Fitting a nanobody to a Deinococcus nucleoid-associated protein

An aspartate sits on a helix of the Deinococcus nucleoid-associated protein GCM10008939_00290, with a leucine right beside it. That pairing of charge and grease marked the site where a 116-residue nanobody was modelled, while a script tried replacements in the binder. All structures and changes in binding came from computation rather than measurement.

Target sequence: MDMKKLMKQMQQAQAAAGKIQDQLAAQTVEGSASGLVTVVMNGHGKLQSLSIKPEAIVEGDPESLEDLLMVALKDAENKADALQRQATQSLGLPGGMF

Starting nanobody: EVQLVESGGGLVQAGGSLGLSCSASGLDFSLYDMGWYRQAPGKQREFVARITKAGATSYADTVKGRFTISRDNAKNTVYLQMNSLKPEDTAVYYCSSFSARYGFYWGQGTLVTVSS

Residues are numbered sequentially along each chain, without an antibody numbering scheme. The aspartate was the target's Asp67, which shared its helix with Glu63, Ser64, Leu68 and Val71. Nearby lay an acidic stretch from Glu55 to Asp61 and a turn around Ala33 and Ser34. The binder met the helix with CDR2 and CDR3, the acidic stretch mainly with CDR2, and the turn with CDR3 and framework Tyr37. Each variant was compared with the reference, meaning the best design up to that point.

S58G+F98Y+F104K was predicted to weaken binding sharply. In the starting binder, Ser58 hydrogen-bonded to the backbone of the target's Glu55, Phe98 lay against Asp67, Leu68 and Val71, and Phe104 covered Ala33 and Ser34. The variant could not be placed reliably, and with all of these side chains altered together, none could be singled out.

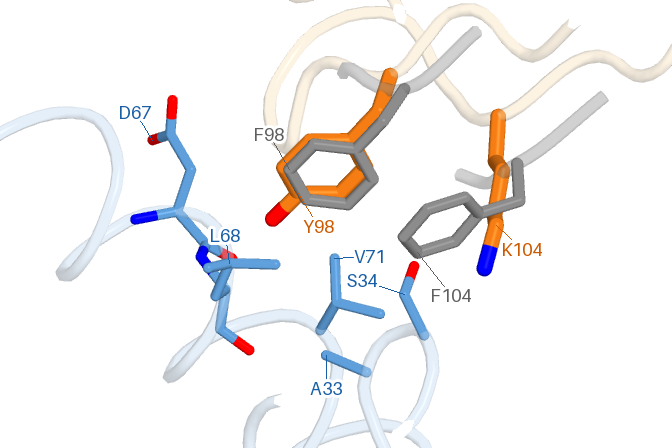
F98Y and F104K near the target's Ala33, Ser34, Asp67, Leu68 and Val71, with old side chains gray, new ones orange and target residues blue. These views use one predicted model apiece and draw its polar contacts as dashes; the text follows the consensus of the predictions, so the two can differ.

For the K53L+F98V variant, we'd expect binding to be far weaker than the reference's. Leucine could not keep the salt bridge from the binder's CDR2 Lys53 to the target's Asp67, and valine offered less reach toward the helix than Phe98. Either loss might have mattered, but no dependable complex emerged to tell them apart.

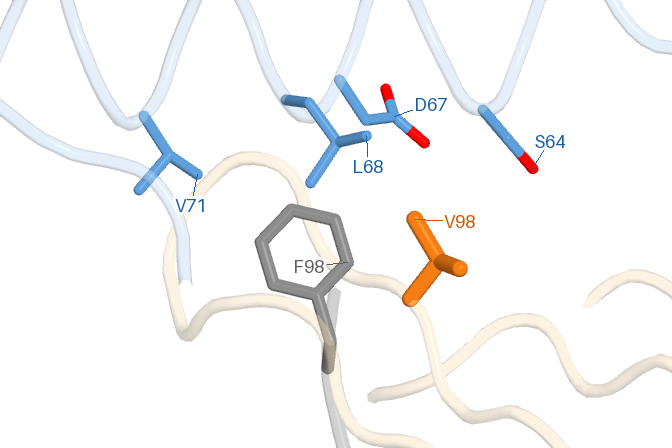
F98V beside the target's Ser64, Asp67, Leu68 and Val71.

Binding-wise, the S58D variant was predicted to be badly impaired. This lone replacement put a carboxylate where the binder's serine had touched the target's Glu55 and hydrogen-bonded to its backbone. The new arrangement was uncertain, but repulsion from the glutamate and nearby backbone oxygens was a plausible cause.

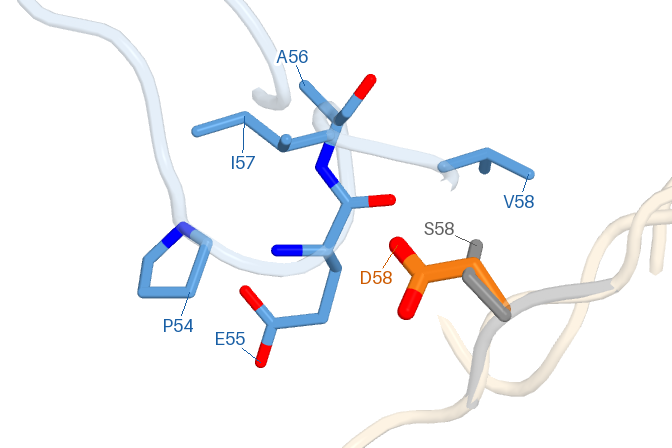
S58D laid onto the earlier design's pose, beside target residues Pro54 to Val58.

Incorporating D33T+S58D+F98L was predicted to reduce affinity greatly, again without a trustworthy model of the complex. The binder's CDR1 Asp33 had only grazed the target's Ser64, whereas Phe98 had rested firmly on the helix. Since S58D had been so costly alone, this result said little about its companions.

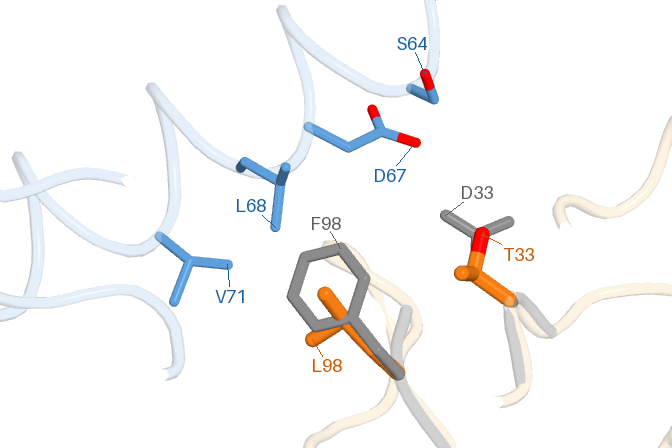
F98L and D33T laid onto the earlier design's pose, near the target's Ser64, Asp67, Leu68 and Val71.

S58N+F104W weakened predicted binding. Both replacements added bulk at existing contacts, with asparagine facing the target's Glu55 and tryptophan its Ala33 and Ser34. Asparagine can donate hydrogen bonds as serine does, though with different geometry. The variant's position was too uncertain to show whether either side chain fitted.

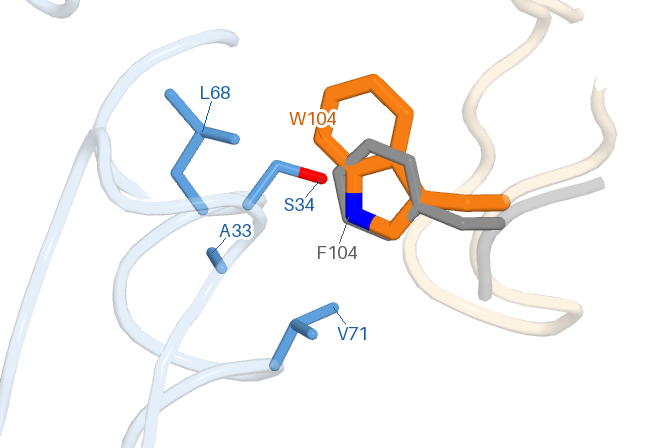
F104W near the target's Ala33, Ser34, Leu68 and Val71.

For R50I+T57R, the expected binding was much weaker than the reference's. The binder's Arg50, at the base of CDR2, had lightly touched the target's Leu36, Glu55, Ala56, Val58, Ser64 and Leu68, while Thr57 just brushed Val58. Isoleucine removed a long, positive side chain from the middle of an acidic site, and no convincing binding mode remained.

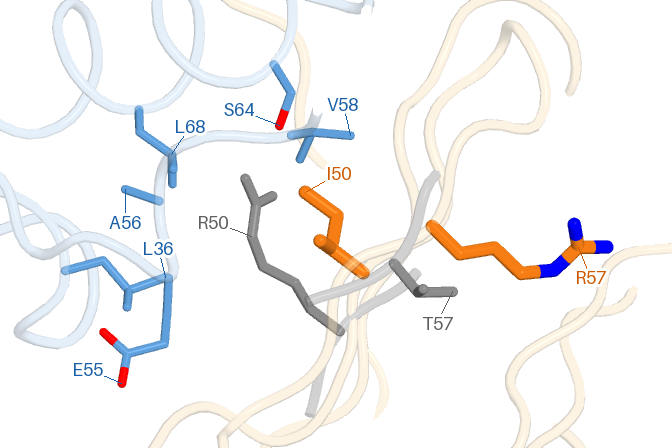
R50I and T57R with the target's Leu36, Glu55, Ala56, Val58, Ser64 and Leu68.

In terms of binding, T57R alone was predicted to be essentially neutral, and the reference stayed. Like the threonine, the arginine only skimmed the target's Val58. This pointed to the loss of the binder's Arg50 as the problem in the previous variant, and suggested that positive charge did little without a partner.

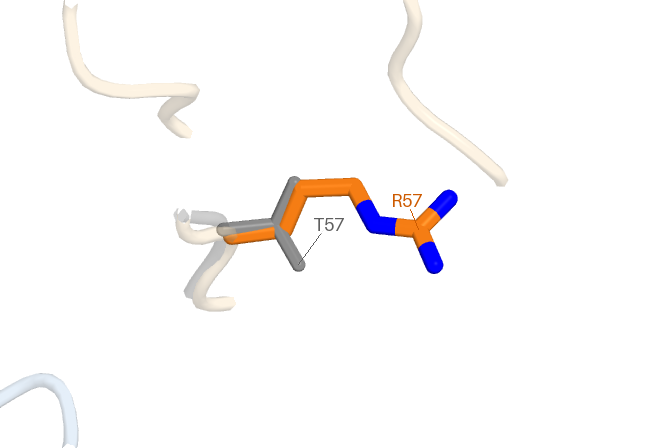
T57R, with no target residue close enough to be drawn.

Introducing Y59S+F98Y was expected to cut affinity severely. The binder's Tyr59, in CDR2, had made only glancing contact with the target's Glu55, while tyrosine at 98 added a hydroxyl to the ring facing Leu68 and Val71. Burying that polar group could have been costly, but the complex was poorly defined and F98Y was never tested alone.

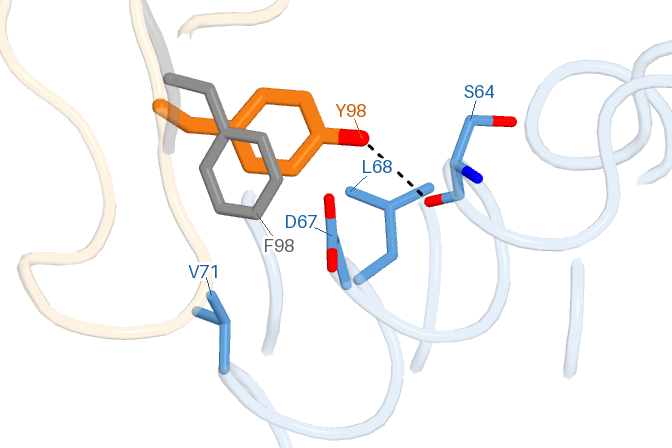
F98Y beside the target's Ser64, Asp67, Leu68 and Val71.

Y32F+F98L+F104D was predicted to improve binding, and this variant became the reference. The binder's Leu98 kept the phenylalanine's contacts with the target's Asp67, Leu68 and Val71 and also reached Ala33. Asp104 gave up the ring's cover of Ala33 and Ser34, retaining only a light touch on Ser34. Position 32, in CDR1, had no consistent contact before or after.

The surroundings shifted too. The binder's Tyr37 gained a hydrogen bond to the backbone of the target's Ser34, and Arg50 gained one to the backbone of Ser64 while settling against Leu68. The binder's Ala56 and Ser58 lost their close packing with Val58 and Glu55, respectively. Smaller CDR3 side chains may have let the nanobody seat differently, though the credit belonged to the set as a whole.

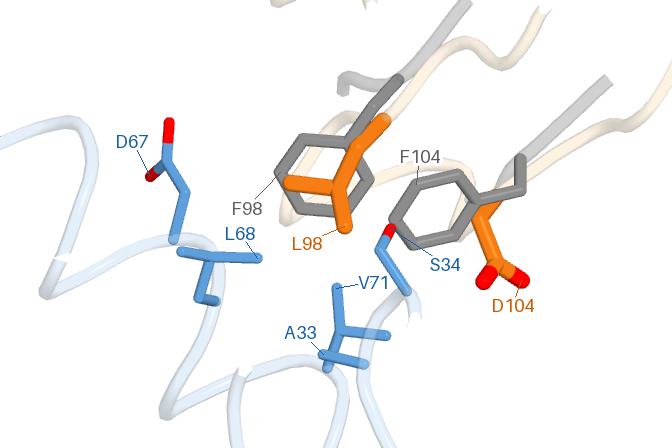
F98L and F104D with the target's Ala33, Ser34, Asp67, Leu68 and Val71.

For the D33Y+L98G variant, we'd expect far weaker binding than the new reference's. Tyrosine removed a negative charge that sat awkwardly near the target's Asp67, but added a large ring. Glycine stripped away the side chain touching Ala33, Asp67, Leu68 and Val71. With no reliable placement, that loss of packing was a likely but unproven explanation.

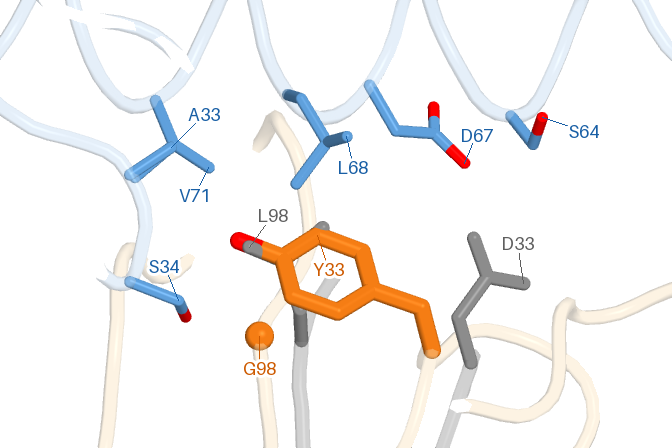
D33Y and L98G near the target's Ala33, Ser34, Ser64, Asp67, Leu68 and Val71.

As for binding, the L31E+A54G variant was computed to be about unchanged, and it was not kept. The binder's position 31, in CDR1, made no lasting contact as leucine or glutamate. In CDR2, Gly54 brushed the target's Asp61 just as alanine had, so little was gained or lost.

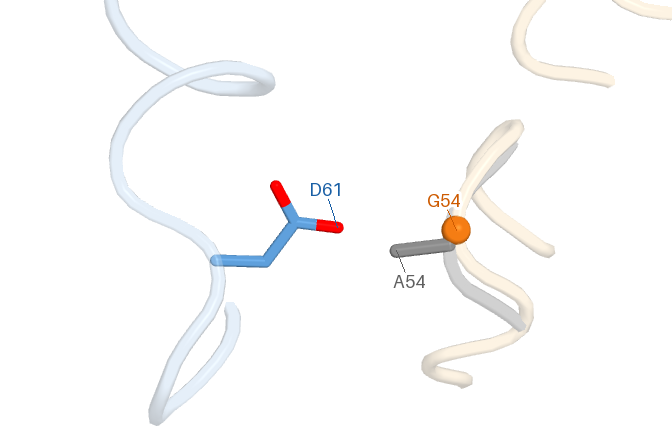
A54G beside the target's Asp61.

Incorporating A54K+A56N was predicted to boost affinity, and both replacements were carried forward. These CDR2 alanines had sat at the fringe of the target's Asp61, with the binder's Ala56 also near Val58. Now Lys54 reached Glu63 to form a salt bridge, while Asn56 nestled against Asp61 and hydrogen-bonded to it. Each gave a carboxylate a suitable partner, although their separate contributions were not resolved.

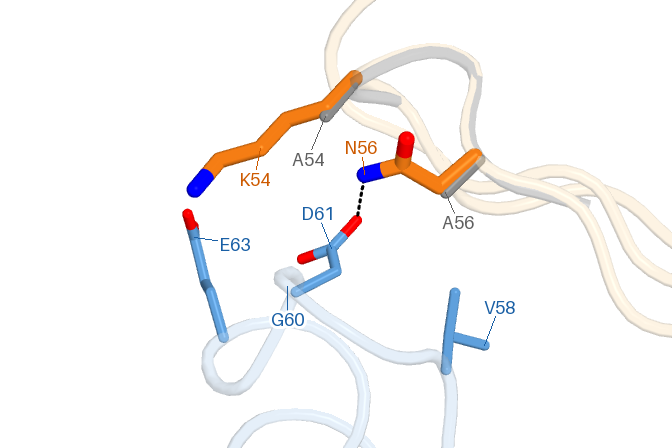
A56N and A54K with the target's Val58, Gly60, Asp61 and Glu63.

S58K strengthened predicted binding and joined the reference. The binder's serine had been left with just its hydrogen bond to the backbone of the target's Glu55. Lysine lay along Glu55 and hydrogen-bonded to the backbone of Ile57 instead. No salt bridge appeared, but a long, positive donor plausibly suited this acidic stretch. That would fit the poor showing of aspartate here, and of the variants carrying the shorter, neutral glycine or asparagine.

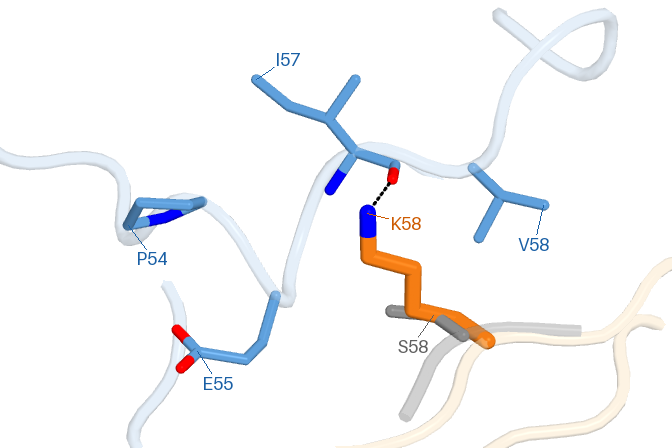
S58K beside the target's Pro54, Glu55, Ile57 and Val58.

With R50F+K53R+G103D, we'd expect binding to fall far below the reference's. By now the binder's Arg50 hydrogen-bonded to the backbones of the target's Ala56 and Ser64 and leaned on Leu68, and a phenyl ring could not supply those bonds. Arginine at 53 preserved the charge that had paired with Glu63 and Asp67, while CDR3 position 103 gained an acid near Val71. The complex could not be modelled with confidence, leaving R50F only the leading suspect.

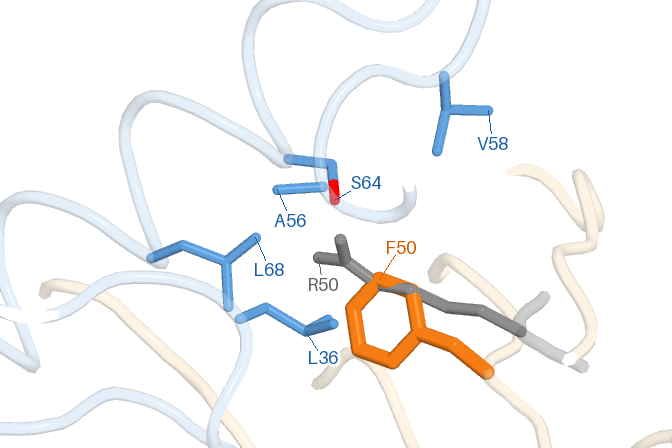
R50F with the target's Leu36, Ala56, Val58, Ser64 and Leu68.

Binding-wise, the R50E+L98F variant was expected to be heavily impaired, and its placement was unclear. Glutamate reversed the charge at the binder's position 50 and could not donate hydrogen bonds to the target's Ala56 and Ser64. Phenylalanine had been workable against Asp67, Leu68 and Val71 in the starting design, so the charge reversal seemed the likelier cause.

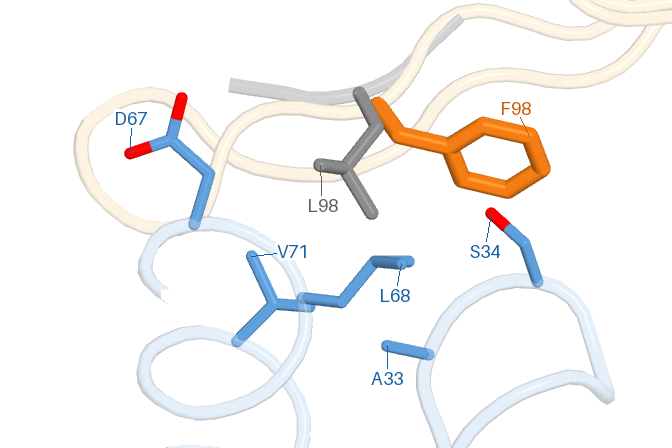
L98F laid onto the earlier design's pose, near the target's Ala33, Ser34, Asp67, Leu68 and Val71.

Introducing L98P was predicted to lower affinity steeply. Proline still touched the target's Leu68 but lost Asp67 and Val71. The binder's Thr52 also lost its packing with Ser64, and Ala100 with Asp67, and new hydrogen bonds from Asp33 and Arg50 to Ser64 did not compensate. Proline probably covered too little of the helix and may also have distorted CDR3.

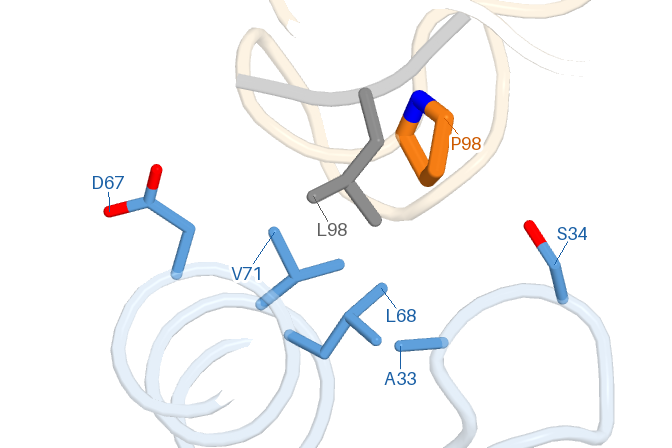
L98P with the target's Ala33, Ser34, Asp67, Leu68 and Val71.

S99T+G103K was computed to weaken binding. Both CDR3 positions only grazed the target's Val71, before and after, and the binder's Asp33 and Arg50 actually gained hydrogen bonds to Ser64. The contacts did not explain the decline.

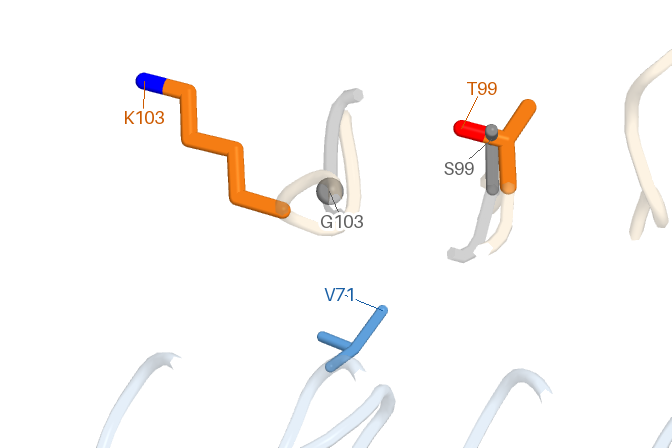
S99T and G103K near the target's Val71.

For the R50M+A100D variant, predicted binding was far weaker than the reference's. Methionine touched the target's Val58 but gave up arginine's bonds to Ala56 and Ser64 and its contact with Leu68. In CDR3, Ala100 had rested on Asp67, whereas aspartate, perhaps repelled, only brushed Val71. The binder's Tyr37, Thr52 and Leu98 lost packing with Ser34, Ser64 and Asp67, respectively. Asp33 gained a hydrogen bond to Ser64 and Ser99 met Asp67, but these apparently fell well short of making up the losses.

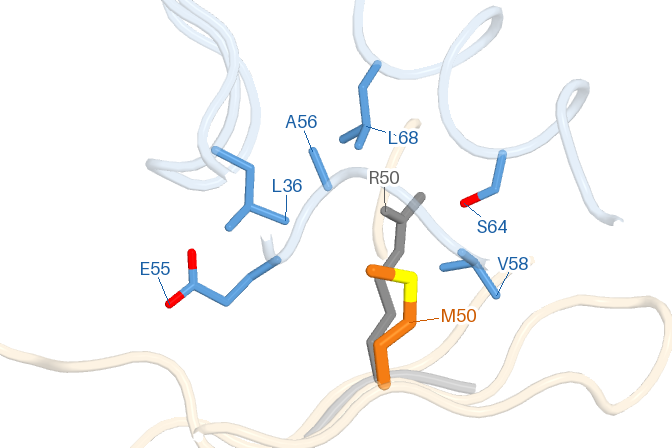
R50M with the target's Leu36, Glu55, Ala56, Val58, Ser64 and Leu68.

The best design overall therefore carried Y32F+A54K+A56N+S58K+F98L+F104D. Its predicted binding was far better than the starting nanobody's, with moderate confidence in the modelled interface.

Final nanobody: EVQLVESGGGLVQAGGSLGLSCSASGLDFSLFDMGWYRQAPGKQREFVARITKKGNTKYADTVKGRFTISRDNAKNTVYLQMNSLKPEDTAVYYCSSLSARYGDYWGQGTLVTVSS

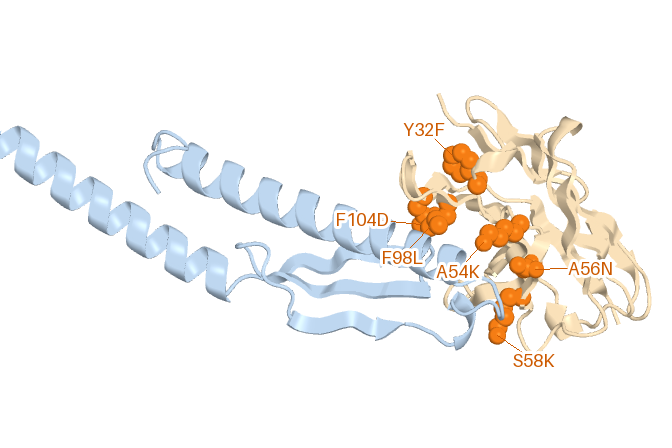
The whole final complex, with the target pale blue, the binder pale orange and side chains that differ from the start as orange spheres.

Taken together, the predictions favored a CDR2 rich in positive charges and hydrogen-bond donors, each with a partner on the target. The binder's Arg50 bonded to the backbones of Ala56 and Ser64, Lys53 paired with Glu63 and Asp67, and Lys54 with Glu63. Thr52 and Asn56 bonded to Asp61, and Lys58 lay along Glu55 to reach the backbone of Ile57.

Against the helix, they favored a sizeable nonpolar side chain at binder position 98, with leucine covering Asp67, Leu68 and Val71 and a small Ala100 alongside. At the turn, the binder's Tyr37 and Asp104 hydrogen-bonded to Ser34 in the final model, with framework Trp106 against that serine and Phe47 against Leu36 and Glu55.

The clearest things to avoid were an acid at binder position 58 and proline at 98. Every variant that lost Arg50 also fared badly, as did those with glycine, valine or tyrosine at 98, a leucine at 53 or an acid at 100, though always alongside other replacements. Positive charge was predicted to help where it could reach a carboxylate or a backbone oxygen, and simply adding it at the edge brought no benefit.